The target was the tail assembly chaperone from Rothia.

Target sequence: MSEKNYAFTRTSDKKAAGGAPVVKVKLRGKTWQVDPAALDDAELMEQLLAIDEGNPKGMFSAVESLLGAEAKQDVFETLRDPETGRVPMTLFTGFFTDMMNALNPNS

Starting nanobody (VHH), numbered sequentially: QLQLVESGGGLVQAGGSLRLSCTASGSAFYMGWFRQGPGKEREFVAYITPIGESTYYADSVKGRFTISRDNAKNTLYLQMNSLKSEDTAVYYCAALEFGNPIKRVWGKGTRVTVSS

This is the structural model for those sequences.
Amino acid sequence: MSEKNYAFTRTSDKKAAGGAPVVKVKLRGKTWQVDPAALDDAELMEQLLAIDEGNPKGMFSAVESLLGAEAKQDVFETLRDPETGRVPMTLFTGFFTDMMNALNPNS
Amino acid sequence: QLQLVESGGGLVQAGGSLRLSCTASGSAFYMGWFRQGPGKEREFVAYITPIGESTYYADSVKGRFTISRDNAKNTLYLQMNSLKSEDTAVYYCAALEFGNPIKRVWGKGTRVTVSS
Repeated sequence: MSEKNYAFTRTSDKKAAGGAPVVKVKLRGKTWQVDPAALDDAELMEQLLAIDEGNPKGMFSAVESLLGAEAKQDVFETLRDPETGRVPMTLFTGFFTDMMNALNPNS
Repeated sequence: QLQLVESGGGLVQAGGSLRLSCTASGSAFYMGWFRQGPGKEREFVAYITPIGESTYYADSVKGRFTISRDNAKNTLYLQMNSLKSEDTAVYYCAALEFGNPIKRVWGKGTRVTVSS
């Protein structure tokens, strides 16, 4: 297996986004405390890129890494259909993409 | 739909420098640069994490190229120094878009030609 060779260089050492406290995002009538530093993770990046290839595992990993395991359960309960007891995949995918776009540092 | 537009390519002598820019029309995650030389497959050059704290480079450009981003301008940069003839390629900006579907988006590219 060829190892990709790289220099791990910090482009900023005092930016609040890299070491800041959590960011609050309002979605689905609730406020979520999100840790955007979790996105600086090679394993998560690999899983997120795999979504484009048909593996949805990265969505679940990202929600857990960004919100934490307890808040991830709160997401499931927020999205759960009270009549069926199920969490529809379309609602979870919508929550995930809305959360990611709310974290966009460019807007 | 996310669009990426590169600029800054051109003709430059070996040993020279160029700065490429890529402006994104919306949310763009895991932005990076790739390139495709004549008769070659597209290859990775550099990427920067969404918040801009970590960078990663291909061995062939390490120490000569610097990736950065300006979040206020939604713009990714590639500073290319000490250019060599093997750096001649079309340079592409890429990003991950969290839309429906979730996908990697590519720019149309900007051509860099390094003459000896």

All structures and outcomes here came from computational prediction, and none was measured in an experiment.

## Step 1: I102->L

The starting nanobody served as the first template, the best design so far. Its I102 lay against target I51, M59, F96 and T97. The swap to leucine was expected to enhance affinity, and the variant became the template.

L102 kept target I51, M59 and F96 and traded T97 for T93. The binder shifted, gaining a hydrogen bond from its T49 to target D40 while losing those made by its N74 and F98. Leucine may have fitted this largely nonpolar patch better, though the rearrangement could also have contributed.

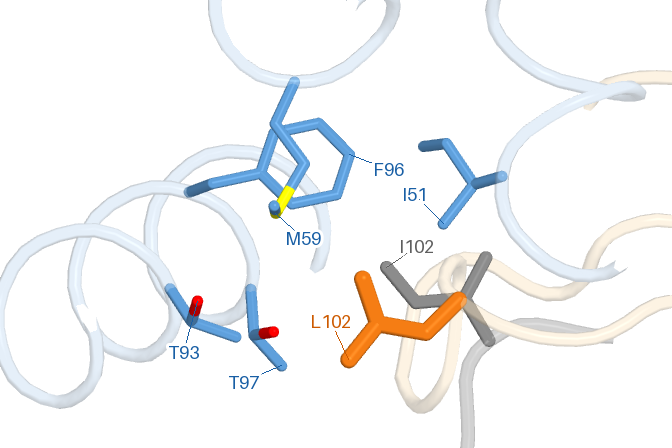
I102->L beside target I51, M59, T93, F96 and T97, with the old side chain gray, the new one orange and target residues blue. Only one of the repeated predictions is pictured each time, with dashes for its possible hydrogen bonds; the discussion ignores those that don't recur across predictions.

## Step 2: R104->L

Binder R104 formed salt bridges with target D52 and E53 and a hydrogen bond to the backbone of L49. With leucine there, affinity was expected to fall sharply.

The variant could not be placed reliably on the target and was dropped. A hydrocarbon side chain offers neither charge nor hydrogen bond donors, so this acidic patch probably lost an important partner.

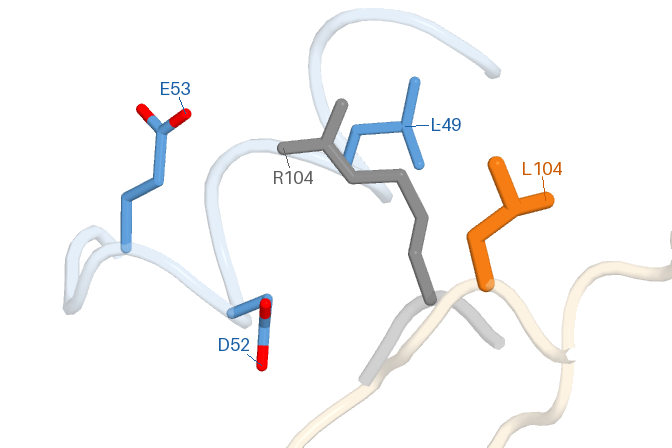
R104->L with target L49, D52 and E53.

## Step 3: S54->P

Binder S54 made a hydrogen bond to target D40. Swapping it for proline was expected to reduce affinity, so serine stayed.

P54 still touched D40, but without the bond. Proline has no hydroxyl or backbone NH to offer a carboxylate, and simple contact was apparently a poor substitute.

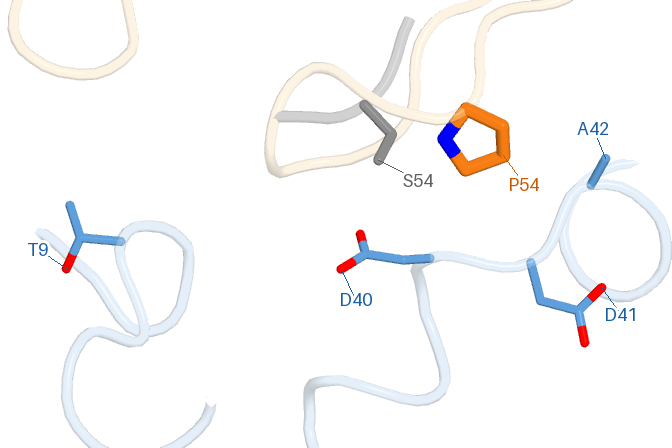
S54->P near target D40, D41 and A42.

## Step 4: L96->Y

Binder L96 rested against target L48 and L49. Tyrosine was expected to reduce affinity greatly and was not kept.

Y96 touched L49 and hydrogen-bonded to the backbone of L48. Elsewhere, binder R104 lost its salt bridge with target E53, and binder F29 and S27 lost target L39 and P105, respectively. The larger ring may have disturbed the fit at a cost the new bond could not repay.

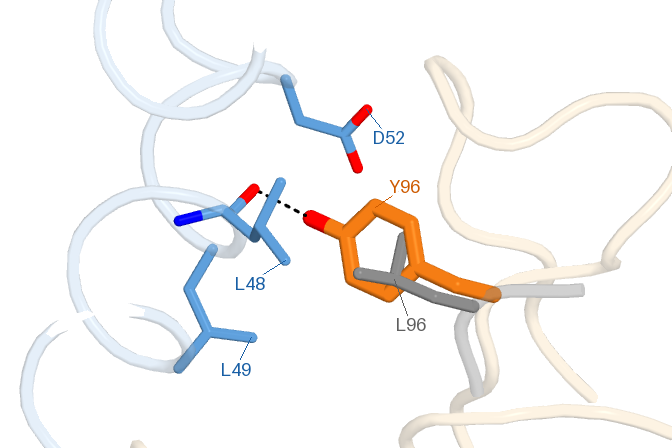
L96->Y alongside target L48, L49 and D52.

## Step 5: T49->N

Binder T49 sat against target D40 and hydrogen-bonded to it. A large reduction in affinity was expected from the swap to asparagine, and the template stood.

No dependable binding arrangement emerged. Asparagine can also donate hydrogen bonds, but its reach and shape differ from threonine's, which suggested that polarity alone was not enough here.

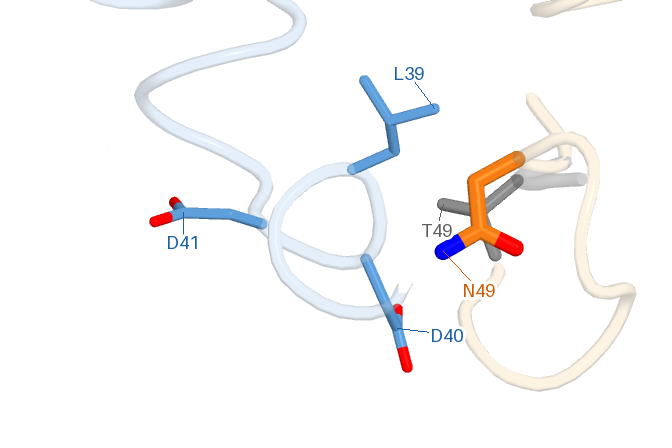
T49->N, with the variant laid onto the earlier design's pose, near target L39, D40 and D41.

## Step 6: F98->Q + L102->N

Binder F98 lay along target M100, L103, N104 and P105, while binder L102 met target I51, M59, T93 and F96. Together the swaps were expected to reduce affinity severely, and neither was retained.

The binder's position became too uncertain to assign contacts. Polar amides probably suited these mostly hydrophobic surfaces poorly, although the loss could not be divided between the two swaps.

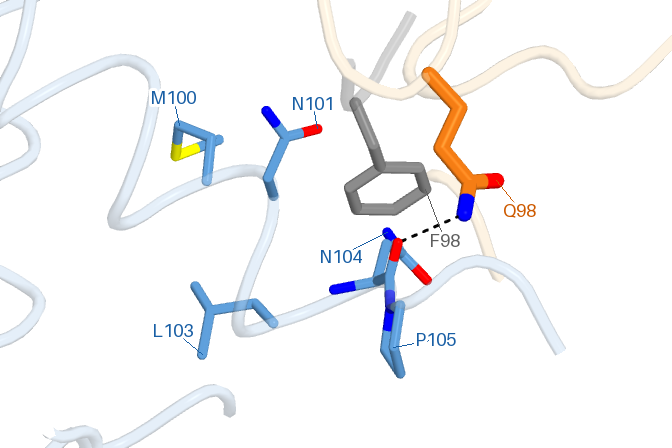
F98->Q with target M100, N101, L103, N104 and P105.

## Step 7: R104->Q

Binder R104, the partner of target L49, D52 and E53, was replaced with glutamine. This was expected to reduce affinity steeply, leaving the template unchanged.

Q104 kept only the hydrogen bond from its backbone to D52, and both salt bridges disappeared. Since polar glutamine and nonpolar leucine both fared badly, arginine's positive charge and long reach seemed to be what mattered.

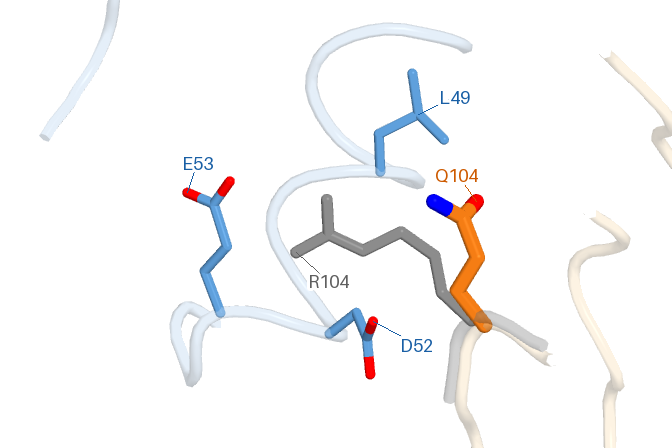
R104->Q beside target L49, D52 and E53.

## Step 8: F29->I + G99->S

Binder F29 contacted target L39 and M100, and binder G99 only grazed target T97 and N101. The pair was expected to enhance affinity, and both swaps entered the template.

I29 kept the same partners, S99 made marginal contact with N101, and the binder settled into a shifted position. A smaller hydrophobic side chain may have fitted more easily, or replacing glycine may have steadied the loop. Neither swap was tested alone, so neither could take the credit.

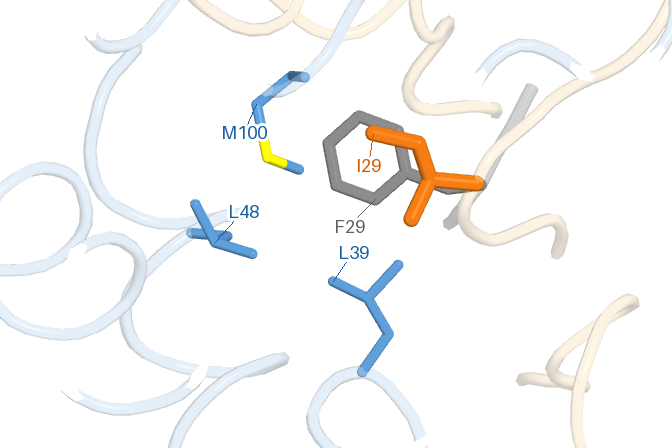
F29->I among target L39, L48 and M100.

## Step 9: E53->G

The binder's own E53 had no lasting contact with the target. Glycine was expected to leave affinity about the same, and the template kept glutamate.

G53 likewise found no regular partner. This side chain appeared to contribute little, even though its neighbour S54 bonded to the target.

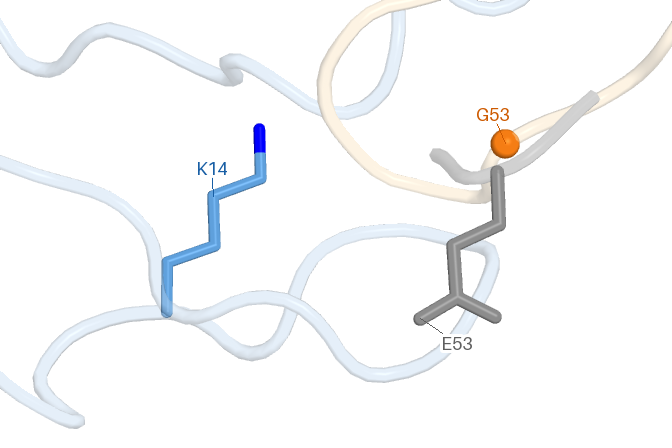
Binder E53->G with target K14.

## Step 10: Y47->V + Y56->R

Binder Y47 touched target M45 and L49, and binder Y56 touched target A42 and M45. Replacing both was expected to reduce affinity, so the tyrosines stayed.

The binder moved, V47 made no consistent contact, and R56 formed a salt bridge with target E46. Losing both rings from around M45 probably outweighed the new charge pair, though the separate costs were unresolved.

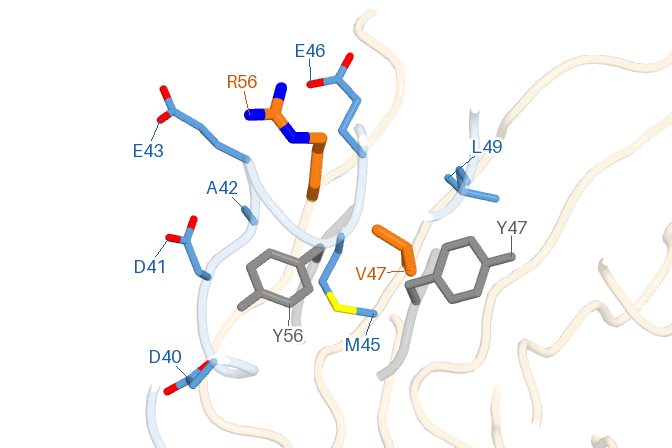
Y47->V + Y56->R near target A42, M45, E46 and L49.

## Step 11: L96->F + K103->R

Binder L96 contacted target L48 and L49, while binder K103 leaned on target D52. Affinity was expected to drop greatly with these swaps, and both were discarded.

F96 kept both leucines and reached D52, which R103 now only brushed. Binder I29 lost target L39, binder L102 lost target T93, and binder R104 lost its bond to the target L49 backbone. As in step 4, a ring at position 96 may have been too bulky, but a cost from R103 could not be excluded.

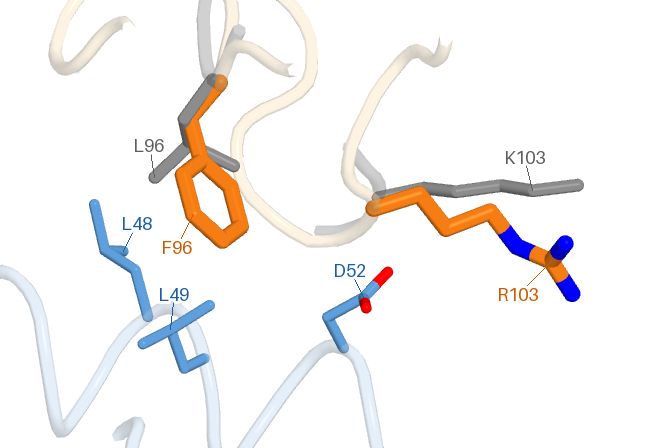
L96->F + K103->R with target L48, L49 and D52.

## Step 12: I51->S + L102->I

Binder I51 lightly touched target P36, and binder L102 sat among target I51, M59, T93, F96 and T97. The combination was expected to reduce affinity markedly and was not carried forward.

S51 gained hydrogen bonds to target D40, while I102 lacked the T93 contact. The binder shifted, and its F98 left target L103 and N104 for target F96. Step 1 had favored leucine at 102, so the reversal plausibly contributed, while the effect of S51 remained unknown.

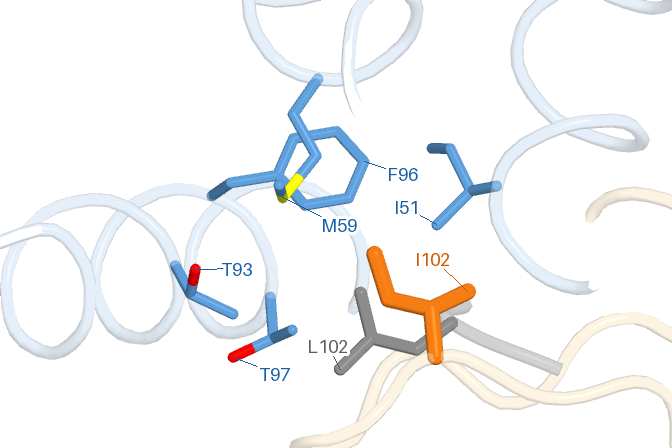
L102->I among target I51, M59, T93, F96 and T97.

## Step 13: Y47->L

Binder Y47, which spanned target M45 and L49, was swapped on its own. Leucine was expected to reduce affinity, and tyrosine remained in the template.

L47 reached only L49, and binder Y56 also lost contact with M45. In line with step 10, a smaller aliphatic side chain seemed unable to cover the methionine as the ring had.

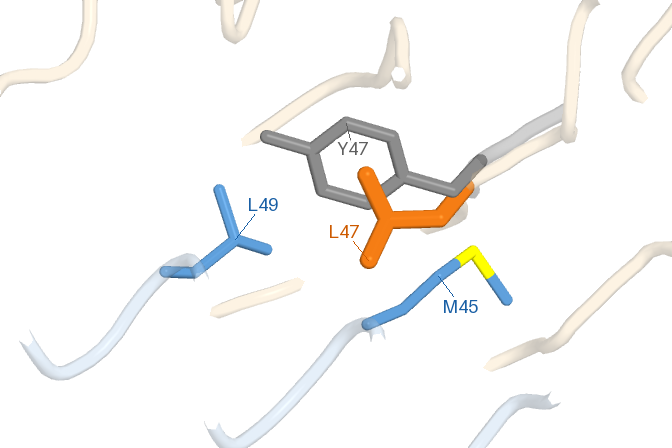
Y47->L beside target M45 and L49.

## Step 14: P50->V

Binder P50 had no persistent target contact in the template. The swap to valine was expected to enhance affinity, and it was carried forward.

V50 had no regular partner either, so the contacts did not explain the gain. One possibility was that removing proline's backbone constraint helped the neighbouring binder residues T49 and I51 sit better.

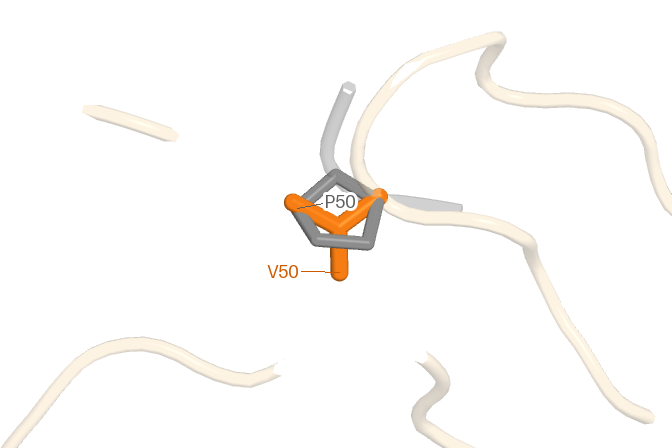
P50->V, with no target residue close enough to be drawn.

## Step 15: I29->L + M31->S

Binder I29 touched target L39, whereas binder M31 did not consistently engage the target. These swaps were expected to reduce affinity heavily, and the template stood.

L29 still met L39, and S31 remained without a partner. Elsewhere, binder S27 and F98 lost their hydrogen bonds to target N106 and N101, respectively, and binder T49 fitted less closely against target D40. Shrinking M31 may have removed internal support for the loops, or leucine's shape may have displaced them.

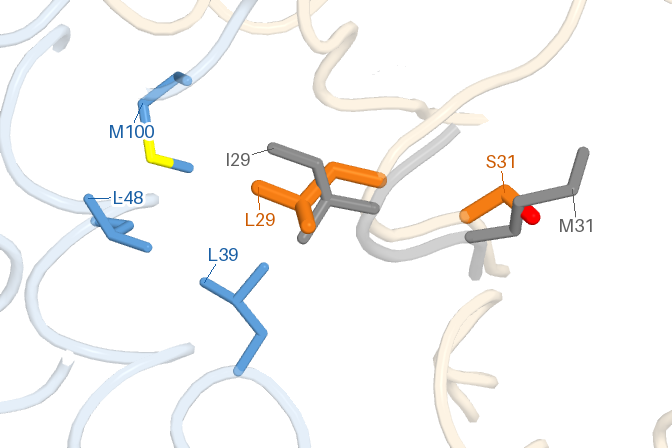
I29->L + M31->S with target L39, L48 and M100.

## Step 16: I29->W + S99->H

Binder I29 rested on target L39, and binder S99 skimmed target N101 and N104. A large reduction in affinity was expected for the pair, and neither swap was adopted.

The prediction gave no trustworthy placement for this variant. Both side chains had grown, so crowding was a plausible cause, but it could not be pinned on either position.

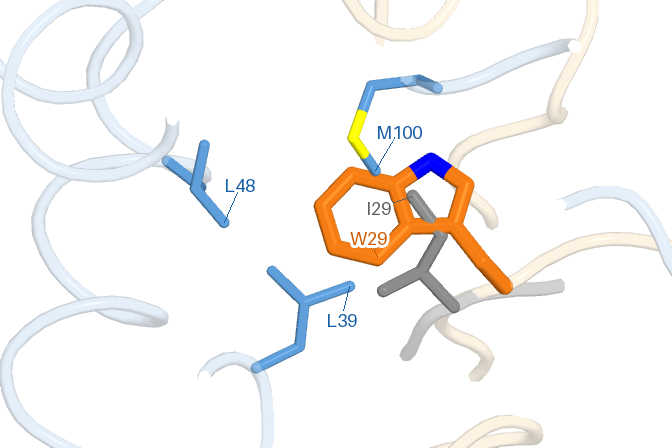
I29->W near target L39, L48 and M100.

## What the predictions favored

The best design overall came from step 14 and carried F29->I + P50->V + G99->S + I102->L. Together these swaps were expected to enhance affinity greatly over the start, and the interface was predicted with confidence.

Final sequence: QLQLVESGGGLVQAGGSLRLSCTASGSAIYMGWFRQGPGKEREFVAYITVIGESTYYADSVKGRFTISRDNAKNTLYLQMNSLKSEDTAVYYCAALEFSNPLKRVWGKGTRVTVSS

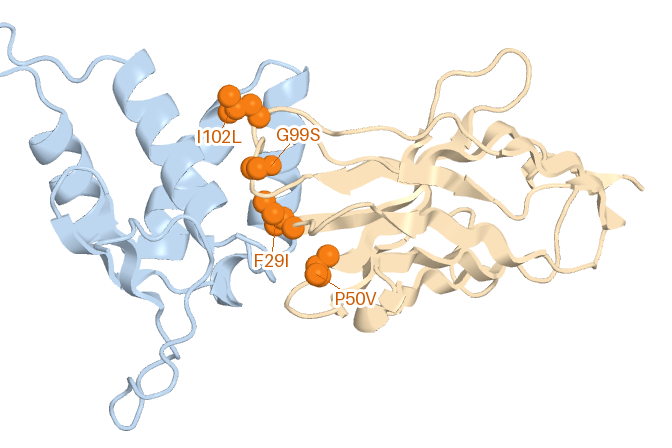
The whole final complex, with the target pale blue, the binder pale orange and the side chains that differ from the start as orange spheres.

The predictions favored hydrophobic side chains of well-matched size against the target's helices. These were leucine at binder 102 against target I51, M59 and F96, leucine at 96 against target L48 and L49, and phenylalanine at 98 along target M100 and L103. Binder tyrosines 47 and 56 covered target M45, together with the untested Y30. Binder I29, on target L39, was favored jointly with S99, and valine was preferred to proline at 50 despite having no regular target contact.

Polar contacts completed the interface. The predictions favored arginine at binder 104 for target D52 and E53, and the small hydroxyl side chains of binder T49 and S54 for target D40.

They argued against neutralizing position 104, removing those hydroxyls or shrinking Y47. Aromatic rings at 96, polar amides at 98 and 102, and added bulk at 29 and 99 were also disfavored, although much of that evidence came from paired swaps. A new hydrogen bond or salt bridge did not rescue predicted affinity in variants that gave up these established contacts.